Student: The target is a TIGR04338 family metallohydrolase from Actinomycetes: MTRPGRSSASGPPRPVRVRDGQRSRVYEAEHLVQRIFDRAVDHPVVQVAGSTVVLPPERHFGDLDGVQRYVDAVLRQAWVRARWSRAAVPVSVRSRAGTDGAHYERAGAVIAVPVHRPGRWALRELVVLHELAHHLAPDDPEAGHGPAFTHRFVELVDGTVGPEAALLLRVTYADVGVRVG

The starting design is a 63-residue minibinder: MREELKKEAMELFEKLKKKGYKVYLSITRDGIPRLGSYENPNVPFIEDKESLEKAIEEILKNQ

In silico complex, binder last:
């Protein structure tokens, strides 16, 4: 006999929830990479895993329109559309209140970016690409920041920012103990 | 048009570099140039003449 109040038990199967066990390490690694790019204004030549590389400049955005145009430009690139079917789904960029970081809302295909102060806020290319890597994920269940996500983000960085940035990201992920699929 | 823009961006990069500007050129996987400087936070994709002119403006503004 079914229990009262368990109406969800008679509906469609719920998606399998995948544990997101490396989320904090992913953000730790990405913050380390961001600090290296911050120093690249004065010190663009860096050592990565024994190799000398020249880091490209990282784009920063002054307003939501800039972020929206960037997102649209990435999604219309032929290699992105060929690689991920979700590139055909447009993304809307909106502001979010408070001091929380950027995030992706899959239901509406929205990248929400923080606004700290009117006219003084900035967002950066690596943060926007992280959210685009969520957007491009297939519908199949996966951990939010699991090996499939980190592989996709590294690939997106490689094709958009450059192989030097992707190498730095991969090596930093490895140093922090992040699995990349 | 895309190939001519890429060639124009590459020639501009070499000219600016020769004049002592701190510039960087990178090319996306699809061959779209990004021309900027490390001091310029707005490094546009160069997809048309307008975006090339913006890239030049941003480089000169901070040099």

How does it sit?

Tutor: It presents three strands and their loops. Binder Y24 and Y38 lie on the target's L55–P57 loop, P41 and N42 meet H60 and R59, and F45 rests on helical Y70, A73 and V74. Binder R29, R34 and E47 form salt bridges. All structures and binding outcomes here come from computer prediction rather than experiment.

Student: Binder loop residue E47 pairs with target R76. How would binding shift with E47->K?

Tutor: It would likely weaken sharply. No reliable pose emerges, perhaps because lysine turns an attraction to R76 into repulsion.

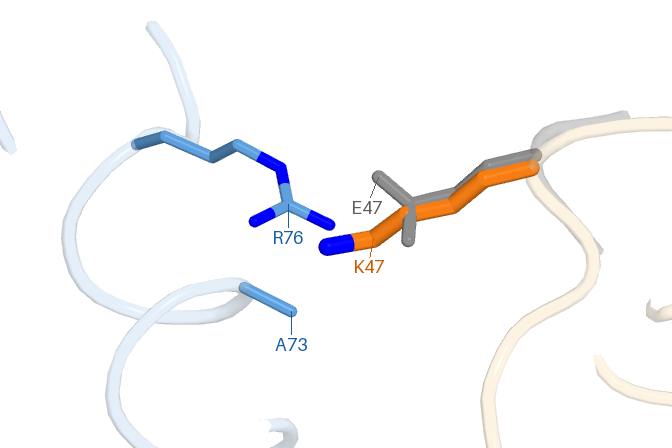
E47->K overlaid on the earlier pose near A73 and R76, with the old side chain gray, the new orange and target residues blue. These views use one predicted model apiece and draw its polar contacts as dashes; the text follows the consensus of the predictions, so the two can differ.

Student: In the binder's first strand, S26 grazes target V161, and T28 grazes Q77, G159 and T160. Is the S26->L, T28->Y variant tighter or looser?

Tutor: Much looser, by prediction, with no dependable placement. The larger side chains may crowd the target, though neither can be singled out.

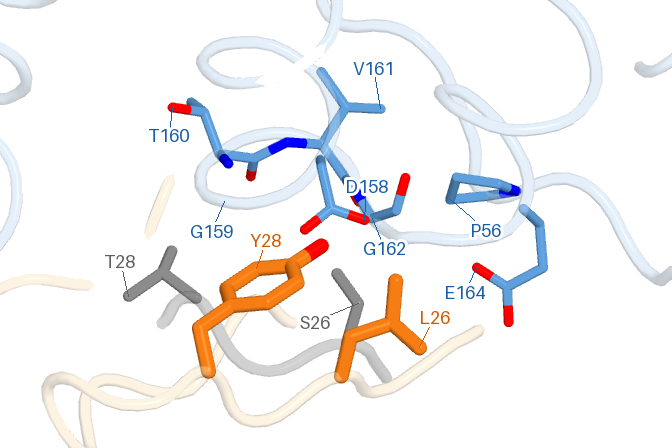
S26->L and T28->Y overlaid on the earlier pose near target D158–G162.

Student: Binder R34, in the second strand, bridges to target E125. Y38 covers target V41, P44 and L55–P57, and hydrogen-bonds to L55's backbone. Briefly: R34->F with Y38->V, and binding?

Tutor: The pair is predicted to impair it badly, leaving the pose uncertain. A charge and a broad ring vanish together, and either could matter.

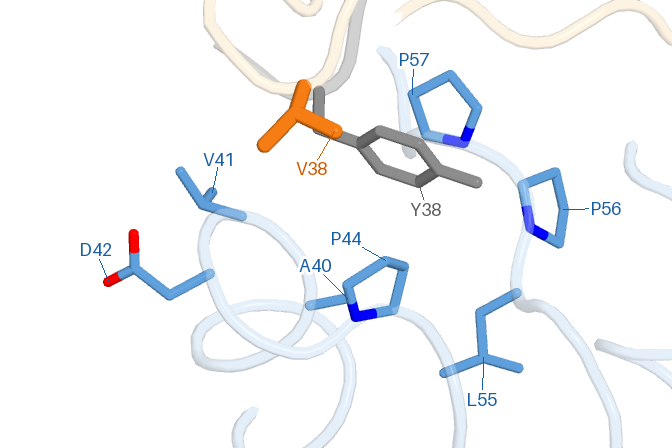
Y38->V overlaid on the earlier pose near target V41, P44 and L55–P57.

Student: Might Y38->I alone, replacing that same loop tyrosine, bind more poorly?

Tutor: Yes, far poorer binding is expected. Isoleucine only brushes target V41, and binder Y24, D30 and V43 lose contacts too. Hydrophobicity alone seems unable to replace tyrosine's reach and hydrogen bond.

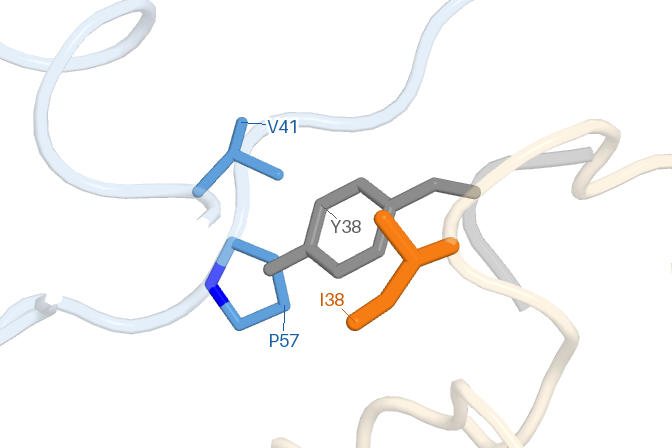
Y38->I near target V41 and P57, with the old binder overlaid on the new pose.

Student: Its loop neighbour E39 has no lasting target contact. Is the Y38->K, E39->V variant a stronger binder?

Tutor: No, it is modelled as weaker. Neither new residue holds on to the target. Losing the ring is a plausible cause, although the valine's share is unknown.

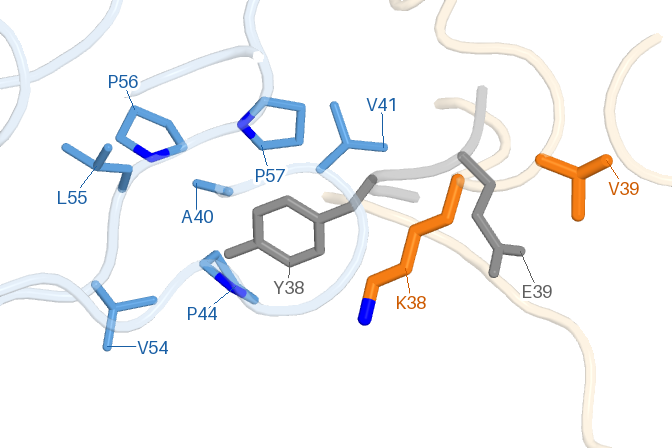
Y38->K and E39->V near target V41, P44 and L55–P57.

Student: Does R34->M, replacing the partner of target E125, improve complementarity?

Tutor: No, predicted binding worsens greatly. Methionine leans on target R59, the pose moves, and binder Y24, I32 and Y38 shed contacts. The salt bridge may help fix the binder's position.

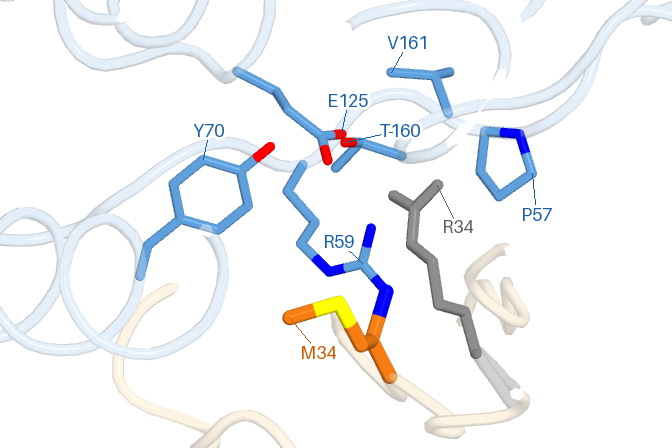
R34->M near target R59, E125 and V161.

Student: Binder loop residue R29 bridges to target E155 and D158, touches W79 and bonds backbone to backbone with G159. How would binding shift with R29->V plus R34->E?

Tutor: It would probably fall steeply, and no convincing pose appears. Both arginines lose their charge pairing, and glutamate may repel E125, but the effects cannot be separated.

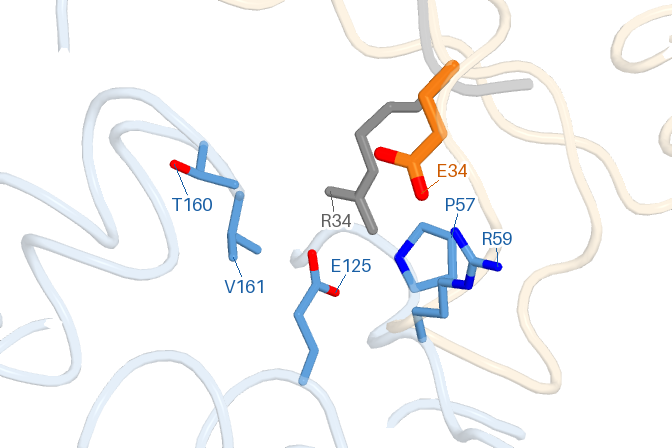
R34->E overlaid on the earlier pose near target R59 and E125.

Student: With R34->F alone at the site facing target E125, is binding tighter or looser?

Tutor: Far looser in the model, with no trustworthy pose. Like methionine, phenylalanine cannot pair with E125, suggesting that bulk is no substitute for positive charge.

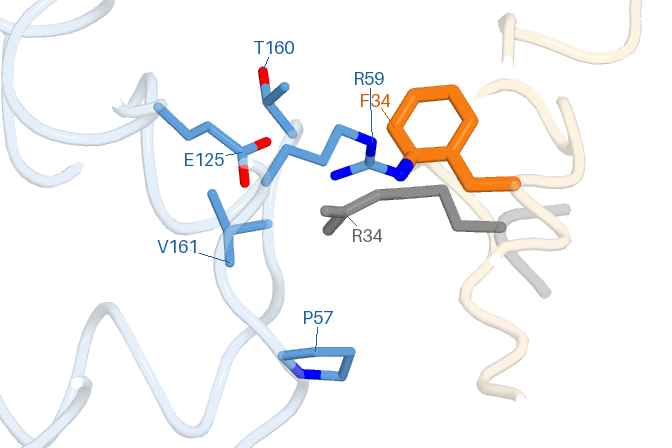
R34->F near target R59, E125 and V161.

Student: Binder P41, in the third strand, rests on target H60, with a hydrogen bond between their backbones. Briefly: P41->R and binding?

Tutor: It improves predicted binding and joins the working design. Arginine keeps the backbone bond, adds a hydrogen bond to H60, and reaches target V41 and D38, forming a salt bridge with the latter. That reach probably outweighs the contacts lost at binder R29 and D30.

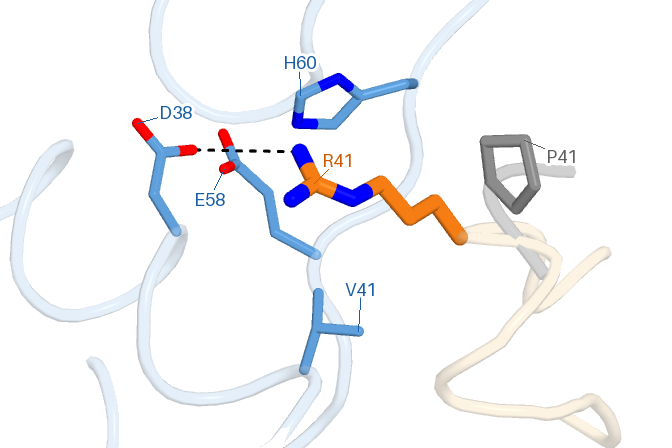
P41->R near target D38, V41 and H60.

Student: Binder R29 now touches target W79 and pairs with D158. Might R29->K bind more poorly?

Tutor: No, binding should be similar. Lysine lies against W79 and G159 without the salt bridge, so that bridge looks dispensable. The working design keeps arginine.

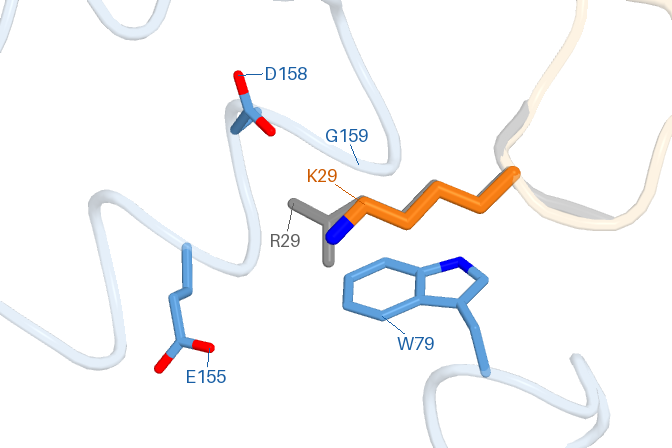
R29->K near target W79, D158 and G159.

Student: Binder R41 engages target D38, V41 and H60, while E47 pairs with R76. Is the R41->I, E47->I variant stronger?

Tutor: No, it is computed to be much weaker. I47 touches A73 and R76, but I41 finds no stable partner, and the pose shifts, bringing binder R34 near the like charge of target R59. Either lost polar anchor could be responsible.

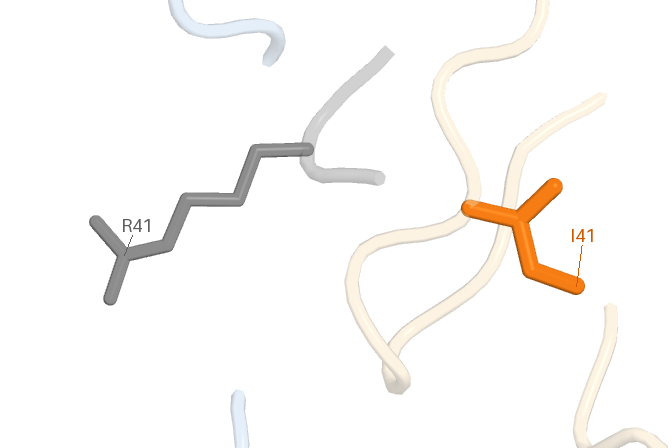
R41->I, with the old binder overlaid on the new pose and no target residue close enough to draw.

Student: Binder T28 only skims target Q77 and G159. Does T28->N improve complementarity?

Tutor: Yes, predicted binding improves, and the edit is carried forward. Asparagine hydrogen-bonds to Q77, which binder F45 now touches too. A compact amide seems well matched to that glutamine.

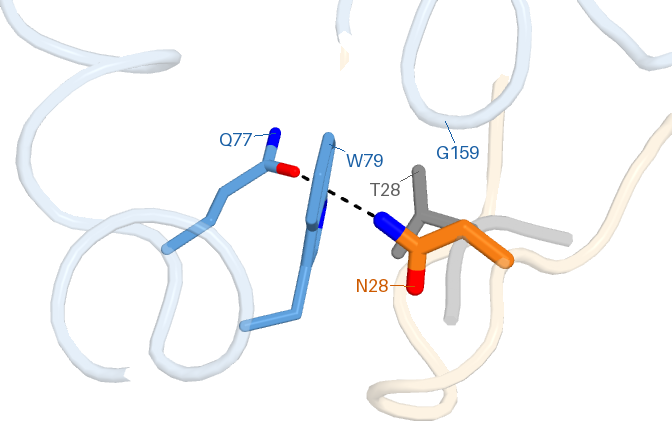
T28->N near target Q77, W79 and G159.

Student: Binder Y24, in the first strand, lies on target P56 and P57. How would binding shift with Y24->H?

Tutor: It would probably not shift, so tyrosine stays. Histidine covers the same prolines, suggesting that a smaller ring suffices. Binder R34 gains contacts with P57 and V161 but loses its bond to T160.

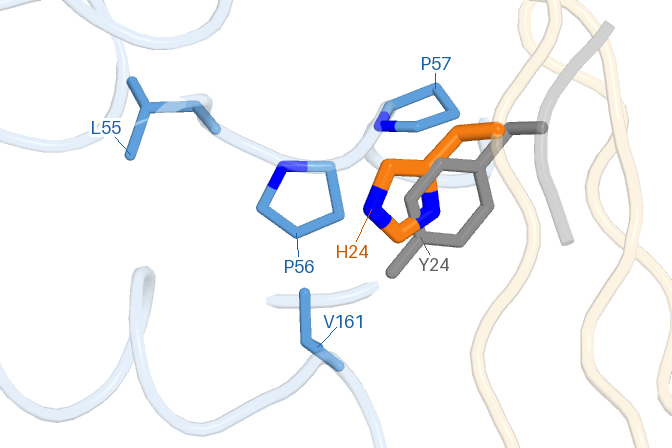
Y24->H near target P56, P57 and V161.

Student: Binder S37, in the second strand, brushes target P57. Is S37->N tighter or looser?

Tutor: Neither; predicted affinity matches the working design, which keeps serine. Asparagine is equally marginal at P57, so it probably has little to offer.

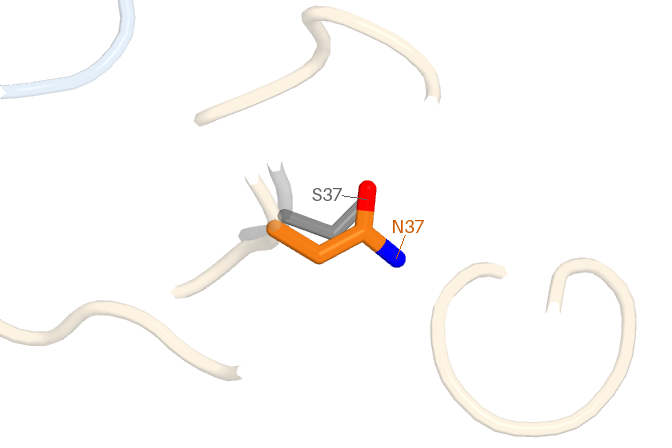
S37->N, with no target residue close enough to draw.

Student: Binder R41 currently lies against target V41 and H60, hydrogen-bonding to the histidine. Briefly: R41->T and binding?

Tutor: It impairs modelled binding severely. Threonine keeps the backbone bond and packing at H60, but loses V41 and the extra hydrogen bond. Arginine's long side chain appears to matter, although these contacts don't fully explain so large a drop.

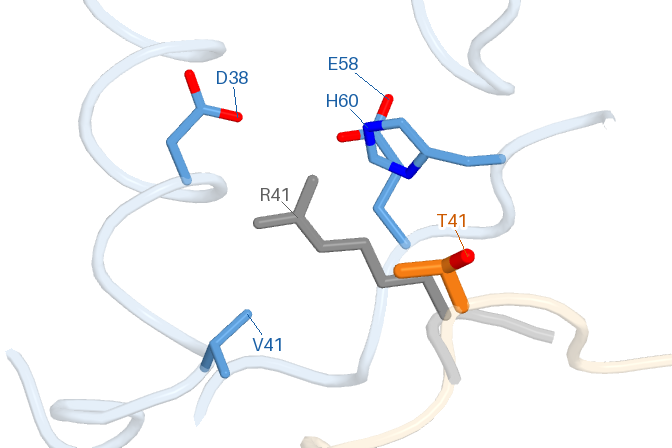
R41->T near target D38, V41 and H60.

Student: Binder P44, in the third strand, hardly reaches target R59. Might P44->Y bind more poorly?

Tutor: No, binding should be about equal, and proline stays. The tyrosine finds no persistent partner, while gains at binder Y24 and R34 may offset losses at I32 and F45.

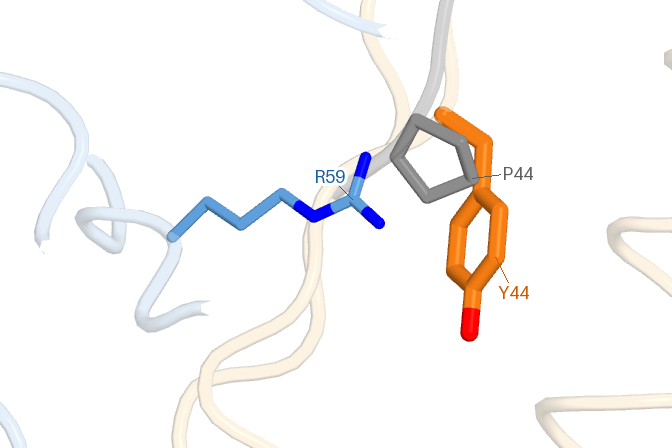
P44->Y near target R59.

Student: Take Y24->H with P44->S, changing the ring on the target's prolines and the residue skimming R59. Is that variant stronger?

Tutor: Yes, it is predicted to be stronger, and both edits enter the working design. H24 still covers P56 and P57, while S44 makes no lasting contact. Binder R34 gains P57 and V161, and Y38 gains target V41. Histidine alone was neutral and brought the same R34 gains, and serine is untested alone, so the cause is unclear.

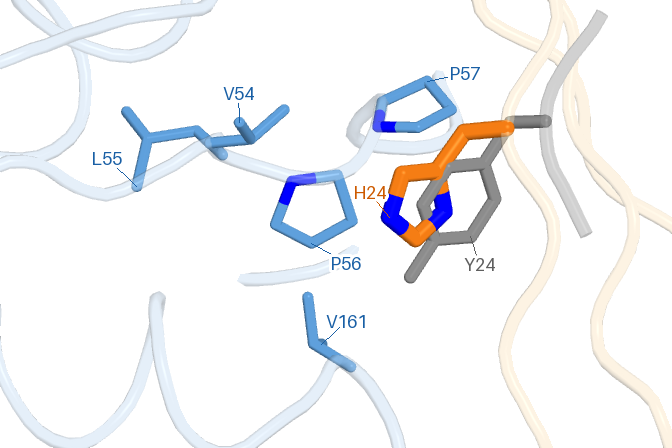
Y24->H near target P56, P57 and V161.

Student: Binder loop residue D30 lies against target A78 and W79 and hydrogen-bonds to their backbone. Does D30->L improve complementarity?

Tutor: No, predicted binding worsens, so aspartate stays. Leucine touches only W79, and binder N28 and R29 lose their hold on Q77 and W79. The backbone bonds, which leucine's side chain cannot make, probably steady this loop.

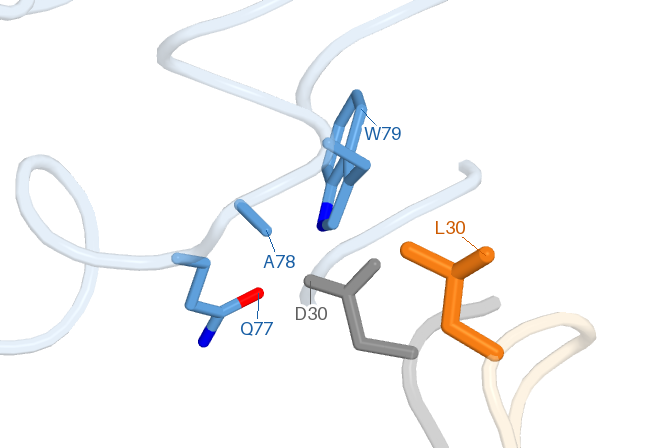
D30->L near target Q77, A78 and W79.

Student: Which design comes out best overall?

Tutor: The one carrying P41->R, T28->N, Y24->H and P44->S, predicted to bind far better than the start, with a confidently modelled interface: MREELKKEAMELFEKLKKKGYKVHLSINRDGIPRLGSYENRNVSFIEDKESLEKAIEEILKNQ

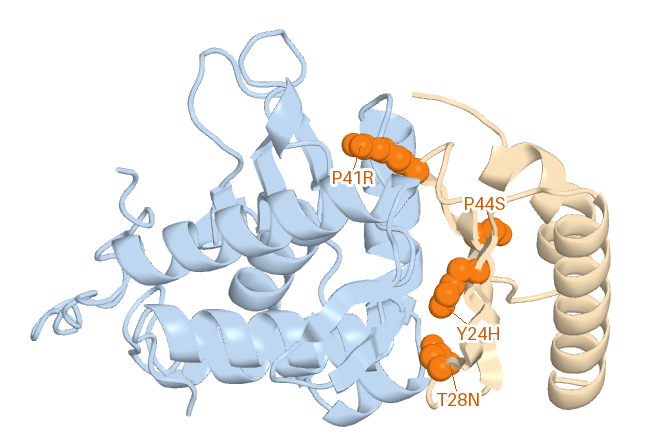
The final complex, with the target pale blue, the binder pale orange and side chains that differ from the start as orange spheres.

Student: So what does this target want from a binder?

Tutor: The predictions favor arginine at binder position 34, facing target E125, and at 41, reaching target V41 and H60. They favor tyrosine at 38 across the L55–P57 loop and an acid at 47 beside R76. Near Q77–W79, they favor small hydrogen-bonding side chains: asparagine at 28 and aspartate at 30. Binder F45 supplies packing against the target's helix, though no edit tests it.

There is more latitude at 24, where either ring serves, at 29, which tolerates lysine, and at peripheral 37 and 44, although histidine at 24 with serine at 44 does best. The predictions argue against reversing the charge at 47, shortening 41, giving up the ring at 38, enlarging 26 and 28 together, or putting hydrophobic side chains at 30 or 34.